Target, a DUF1949 domain-containing protein from Roseiflexus: MRAYDDAAKAVLTALPRTEKIARRRLLVTIPYAAYDQTQRLIAAHHGTVERKEFAVDVTLEVRLPEAHIAALSEALRQLTSGRASLR

Starting minibinder: SEVAIIVERGNRLRVTLADGSTVDADVEILDDDAELLEDEDGPYYRKNAIVNVRDPSGRTRPLLLVVEVDENGDLRPEMLLALARAIIALAQ

Predicted starting complex, target first:
């Protein structure tokens, strides 16, 4: 039992470092007018848009490095005059 | 509730109707060499496309039309809203 647990931990530690930057998933809700610039801001902060929903507002499911969340949030607040919602 | 459009990767669409039911569609872009245009919302292309609508009965019904995509190949929001209405009409 203990040897199995140690081997599993060793395998996980030896996995490639492609995921060394902690990434988080956000739901970003914005007005339609902000859609194009929001996409550019997300890309500038190394985010990817996984899914989009177009209804009354636009909601984007975004994955990005945790270190960039505060900066993206502030940029979106400025872009949308405080209308953007991040969850 | 209003009509909503969910867009997945690969231009896969799910249109949610007011009654909560859904209609799925795939958008296949046919044209790679279209002229770059621009309007007040930014640069875009007009491209020929096949929109394959899957109605609730399981039939696939193609629509051949011109769609507007941005520089990333994503359908523009106003195009998506227009497609949603066309998809709903075809599925009923």
């Amino acid at each position: 039992m203990r040897a199995y647990d140690d081997a599993a931990k060793a395998v996980l530690t030896a996995l490639p470092r492609t995921e060394k930057i902690a990434r988080r998933r956000l739901l970003v809700t914005i007005p339609y007018a902000a859609y194009d610039q929001t996409q550019r801001l997300i890309a500038a902060h190394h985010g990817t848009v996984e899914r989009k929903e177009f209804a009354v507002d636009v909601t984007l499911e975004v994955r990005l490095p945790e270190a960039h969340i505060a900066a993206l949030s502030e940029a979106l607040r400025q872009l949308t005059s405080g209308r953007a919602s991040l969850r | 509730s209003e009509v909503a459009i969910i867009v997945e990767r690969g231009n896969r669409l799910r249109v949610t109707l007011a009654d909560g039911s859904t209609v799925d569609a795939d958008v296949e872009i046919l044209d790679d060499d279209a002229e770059l245009l621009e309007d007040e919302d930014g640069p875009y292309y007009r491209k020929n496309a096949i929109v394959n609508v899957r109605d609730p009965s399981g039939r696939t019904r193609p629509l051949l039309l011109v769609v507007e995509v941005d520089e990333n190949g994503d359908l523009r929001p106003e195009m998506l809203l227009a497609l949603a209405r066309a998809i709903i009409a075809l599925a009923q």

All structures and binding outcomes here come from computation, not from experiment.

## Variant 1: position 8

Glu8Gln, in the binder's first strand, is predicted to boost binding greatly. Glu8 forms a salt bridge with target Arg51, whereas Gln8 makes a backbone hydrogen bond with target Lys52. The binder also repositions: its backbone bond to target Phe54 passes from Ile5 to Ile6, and its Val7 comes to rest against target Arg51. Removing the charge may let the paired strands settle into a better alignment, worth more than the salt bridge. This variant becomes the baseline.

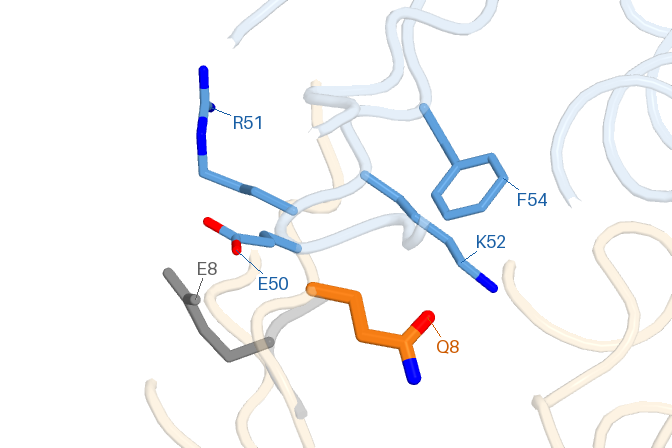
Glu8Gln beside target Glu50, Arg51, Lys52 and Phe54, with the old side chain in gray, the new one in orange and target residues in blue. Each close-up shows one of several predicted models, with close polar atoms joined by dashes; the text follows the consensus of the predictions, so the two can differ.

## Variant 2: positions 7, 8, 70 and 71

Val7Lys, Gln8Asp, Asp70Gly and Glu71Trp together make a much poorer predicted binder. In the baseline, Val7 lies against target Arg51 and Glu53, Gln8 pairs with the target backbone, and loop residues 70 and 71 make no consistent contact. The variant cannot be placed reliably on the target. The strand mutations are plausible causes, since Lys7 would approach a positive arginine and aspartate favors strands poorly, but neither is tested alone.

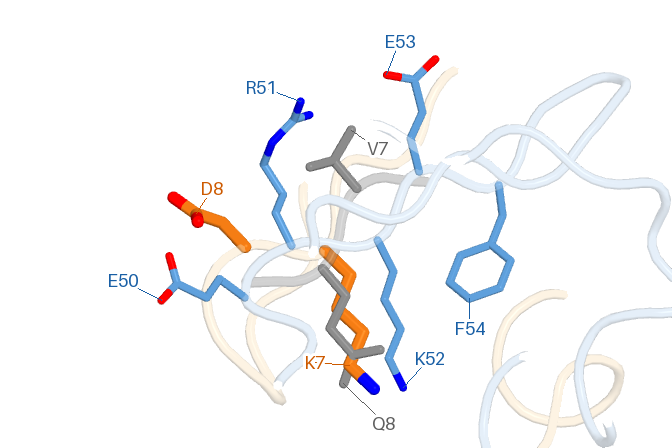
Val7Lys and Gln8Asp laid onto the baseline pose, along target Glu50 to Phe54.

## Variant 3: positions 7 and 74

With Val7Glu and Asp74Ser, the design underperforms in silico. Glu7 stays against target Arg51 but loses valine's contact with target Glu53, perhaps through charge repulsion. In a binder loop, Ser74 only grazes target Lys52, giving up the salt bridge made by Asp74. Either loss could matter, and neither mutation is kept.

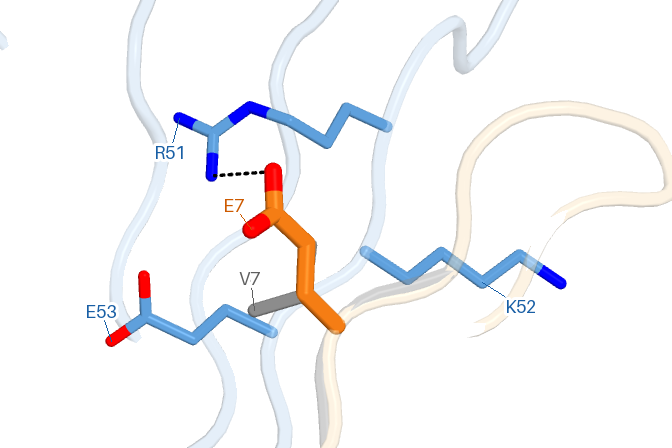
Val7Glu next to target Arg51, Lys52 and Glu53.

## Variant 4: positions 5 and 81

Ile5Lys with Leu81Phe gives a better predicted binder. On the strand, Lys5 retains isoleucine's contact with target Glu53 and also reaches target Ala55. Its positive charge may suit the nearby glutamate, although no salt bridge appears. In the binder's helix, Leu81 has no lasting contact, while the larger Phe81 meets the ring of target Phe54. Both could contribute, and both enter the baseline.

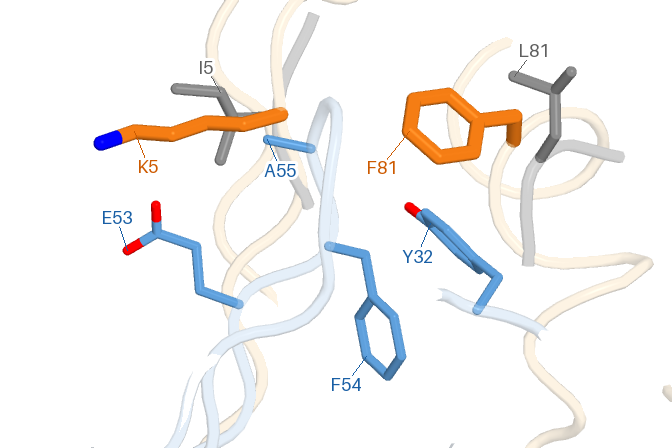
Ile5Lys and Leu81Phe with target Tyr32, Glu53, Phe54 and Ala55.

## Variant 5: positions 8 and 77

Gln8Arg and Pro77Ile leave predicted binding about level. Arg8 keeps the bond to target Lys52, which runs through the backbone and needs no particular side chain. In the binder's helix, Ile77 sits against target Tyr32, Tyr35 and Phe54, just as proline does. This aromatic cluster seems to accept either nonpolar side chain. The baseline stands.

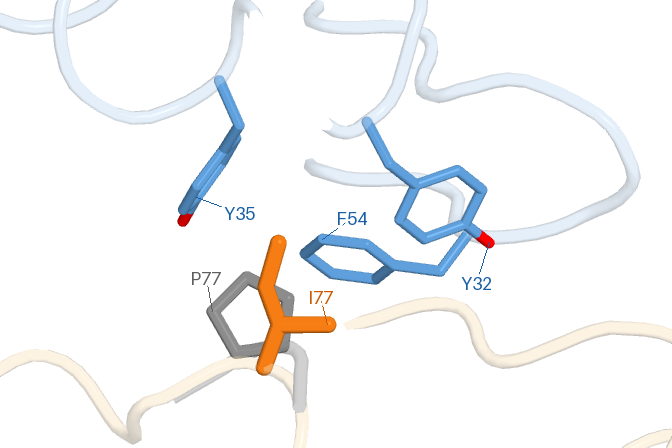
Pro77Ile among target Tyr32, Tyr35 and Phe54.

## Variant 6: positions 41, 75, 81 and 82

The combination of Asp41His, Leu75Ile, Phe81Trp and Ala82Arg outperforms the baseline in silico. Trp81 preserves the contact with target Phe54, extends to target Ala55 and hydrogen bonds to target Tyr32. Its larger ring carries an NH donor that phenylalanine lacks.

Binder loop residue 41 only brushes target Asp36, before and after, and positions 75 and 82 make no persistent contact. Trp81 is thus the likeliest source of the gain, though it is not isolated. All four mutations are carried forward.

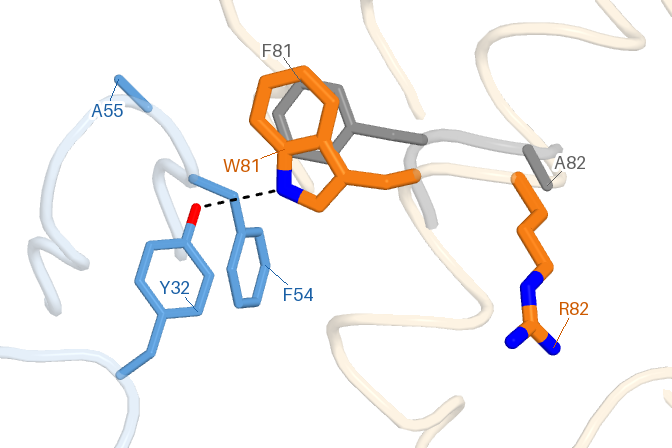
Phe81Trp and Ala82Arg, shown with target Tyr32, Phe54 and Ala55.

## Variant 7: positions 9 and 41

Arg9Gln plus His41Tyr is predicted to bind about as well as the baseline. The binder's Arg9 sits near the equally positive target Arg51, and Gln9 replaces that pairing with a neutral contact. Tyr41, like histidine, hardly meets target Asp36. The apparent repulsion at position 9 may cost little, and the baseline is retained.

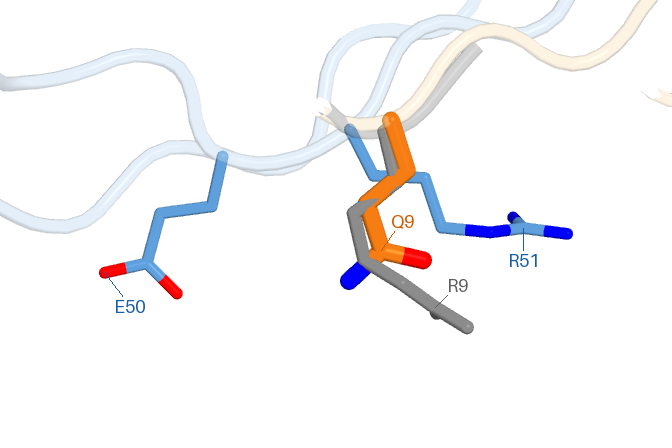
Arg9Gln near target Glu50 and Arg51.

## Variant 8: position 74

Asp74Gln makes little difference in silico. Asp74 hydrogen bonds to target Gln39 and forms a salt bridge with target Lys52, while Gln74 keeps only a hydrogen bond to the lysine. A neutral polar group evidently suffices, so the salt bridge looks dispensable. Asp74 stays.

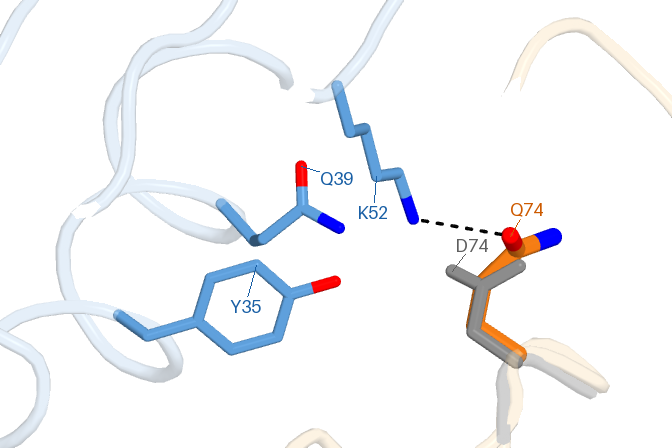
Asp74Gln with target Tyr35, Gln39 and Lys52.

## Variant 9: positions 41 and 80

His41Phe and Leu80Arg are predicted to diminish binding sharply. Position 41 remains marginal to target Asp36. In the binder's helix, Arg80 still touches target Phe54, as leucine does, but brings a positive charge close to target Lys52. The binder's Trp81 also loses its contact with Phe54. Since the similar Tyr41 is tolerated in variant 7, the charge at this nonpolar site is the more probable cause. Both mutations are dropped.

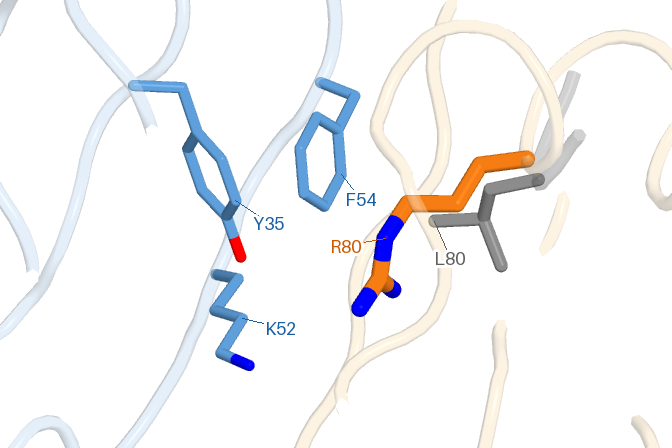
Leu80Arg beside target Tyr35, Lys52 and Phe54.

## Variant 10: position 5

Lys5Asp alone yields a far poorer predicted binder. Lys5 lies along target Glu53 and Ala55, but with aspartate no dependable binding arrangement emerges. A short acidic side chain would likely repel Glu53, cover less surface and weaken the strand. The earlier designs dock with isoleucine here, so a positive charge is not required for docking. The baseline keeps Lys5.

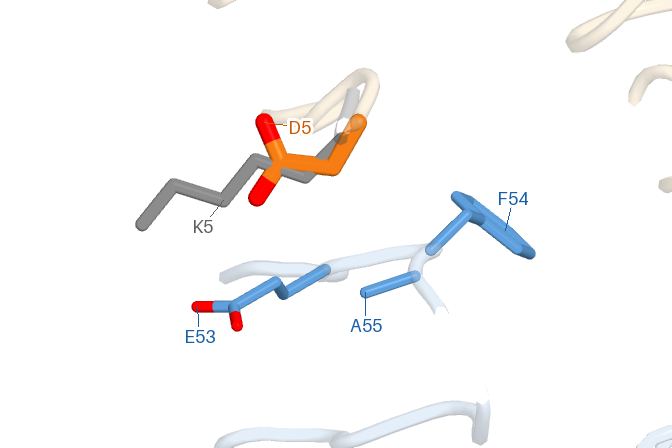
Lys5Asp laid onto the baseline pose, by target Glu53, Phe54 and Ala55.

## Variant 11: position 8

Gln8Trp performs on a par with the baseline in silico. Trp8 makes the same backbone bond to target Lys52, and its ring adds no contact. Glutamine, arginine and tryptophan all appear acceptable, which suggests that the gain in variant 1 comes more from removing glutamate than from anything special about glutamine. Gln8 remains.

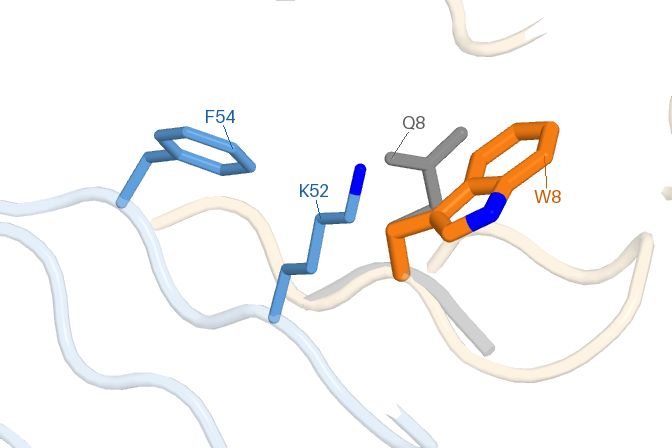
Gln8Trp alongside target Lys52 and Phe54.

## Variant 12: positions 5, 9, 80 and 81

Carrying Lys5Glu, Arg9Ser, Leu80Ile and Trp81Asp, the design underperforms badly in silico. Its position on the target is too uncertain to assign contacts. Glu5 would put an acid near target Glu53, echoing variant 10, and Asp81 removes the ring that engages target Tyr32, Phe54 and Ala55. Ser9, replacing the arginine near target Arg51, and Ile80, replacing the leucine on Phe54, look milder, though the effects cannot be separated. None is kept.

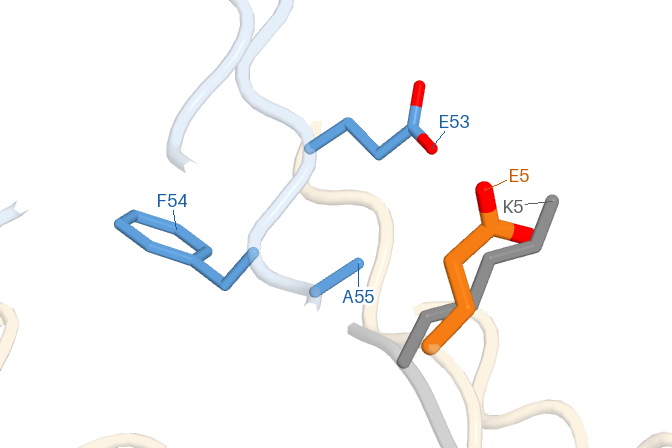
Lys5Glu with target Glu53, Phe54 and Ala55.

## Variant 13: position 80

On its own, Leu80Ile leaves predicted binding essentially unchanged. Ile80 rests on target Phe54 as leucine does, and the binder's Ile6 gains a contact with that ring. Either aliphatic shape seems to fit, making this mutation an unlikely explanation for variant 12. The baseline keeps leucine.

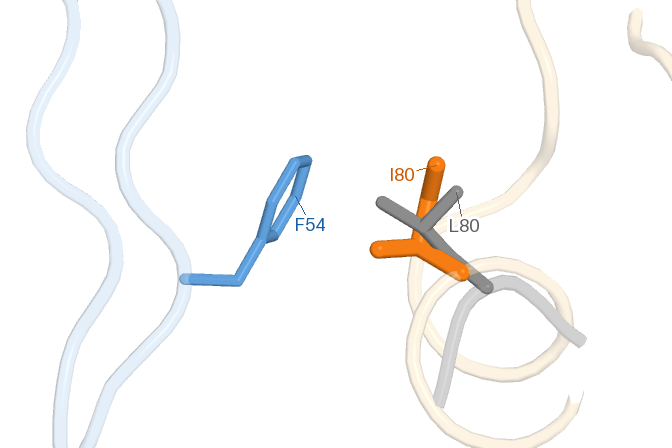
Leu80Ile against target Phe54.

## Variant 14: positions 9 and 74

Arg9Asp with Asp74Phe roughly matches the baseline in silico. Asp9 touches target Arg51 without arginine's like charge. Phe74 gives up the polar bonds to target Gln39 and Lys52 and instead lies along target Val49 through Lys52.

Elsewhere, the binder's Asp70 leaves the like-charged target Asp36 for a salt bridge with Lys52, and its His41 hydrogen bonds to Asp36. However, its Pro77 loses target Tyr32 and its Trp81 loses target Ala55. The gains and losses may cancel, and the baseline stands.

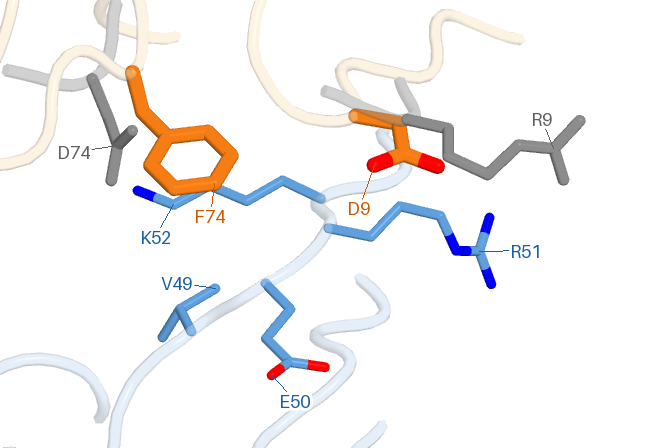
Asp74Phe and Arg9Asp along target Val49 to Lys52, with the old binder laid onto the new pose.

## Variant 15: positions 6 and 77

Ile6Val and Pro77Ala produce a markedly poorer predicted binder. Val6 maintains the backbone bond to target Phe54. Ala77 still touches target Tyr35 and Phe54 but no longer reaches target Tyr32, and the binder's Asp70 moves away from target Asp36. Alanine may underfill the aromatic cluster. Yet variant 14 loses the same Tyr32 contact without a net penalty, so the contacts only partly explain the drop, and the smaller Val6 may contribute. Neither mutation is adopted.

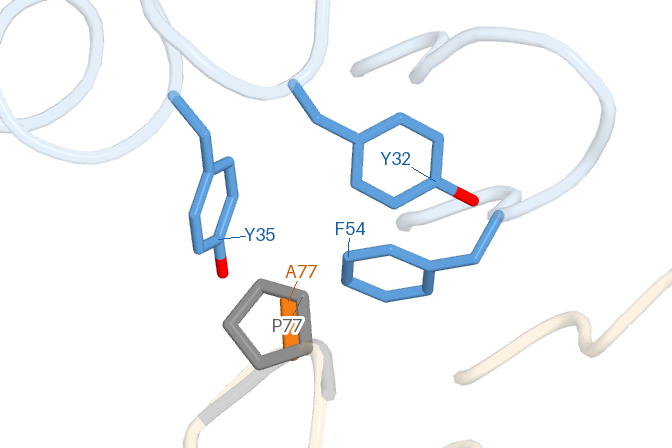
Pro77Ala facing target Tyr32, Tyr35 and Phe54.

## Variant 16: positions 5 and 6

Lys5Thr combined with Ile6Trp is predicted to diminish binding severely. Thr5 keeps the contact with target Ala55 but not with target Glu53. Trp6 retains the backbone bond to target Phe54 and also presses against that residue, while the binder's Trp81 loses both its hydrogen bond to target Tyr32 and its contact with Ala55. The bulky Trp6 may crowd Trp81 out of place, though the shorter Thr5 could also be responsible. The baseline is unchanged.

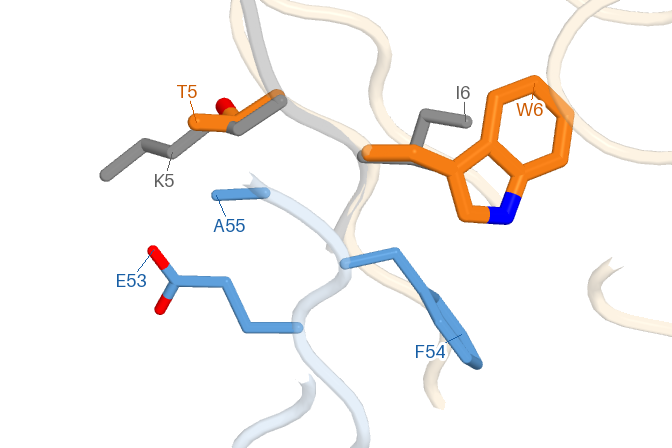
Ile6Trp and Lys5Thr with target Glu53, Phe54 and Ala55.

## What the predictions favor

The best design overall is variant 6, a far better predicted binder than the start, with a confidently modelled interface. It carries Ile5Lys, Glu8Gln, Asp41His, Leu75Ile, Leu81Trp and Ala82Arg.

Final sequence: SEVAKIVQRGNRLRVTLADGSTVDADVEILDDDAELLEDEHGPYYRKNAIVNVRDPSGRTRPLLLVVEVDENGDIRPEMLWRLARAIIALAQ

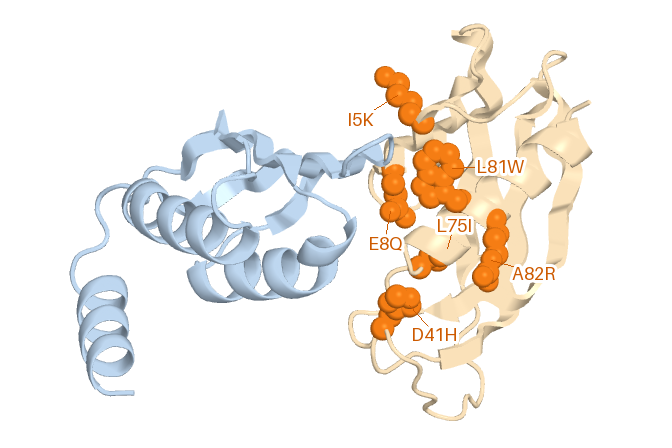
The final complex, with the target in pale blue, the binder in pale orange and side chains that differ from the start as orange spheres.

The predictions favor a binder strand paired with the target's strand, with backbone bonds from binder positions 6 and 8 to target Phe54 and Lys52. Isoleucine at 6 and valine at 7 are the best-supported choices, though their replacements are only tried alongside other mutations. Position 8 accepts varied side chains but fares poorly with acids. Position 5 suits lysine, whose long chain lies beside target Glu53, and should not be acidic.

The binder's helix should cover target Tyr32, Tyr35 and Phe54 with nonpolar side chains: proline or isoleucine at 77, leucine or isoleucine at 80, and an aromatic at 81, preferably tryptophan with its bond to Tyr32. Positions 9, 41 and 74 are more permissive. Beyond acids at 5 and 8, the changes to avoid, judging from combined mutations, are charge at 7, 80 or 81, alanine at 77, and bulk at 6 that may displace Trp81.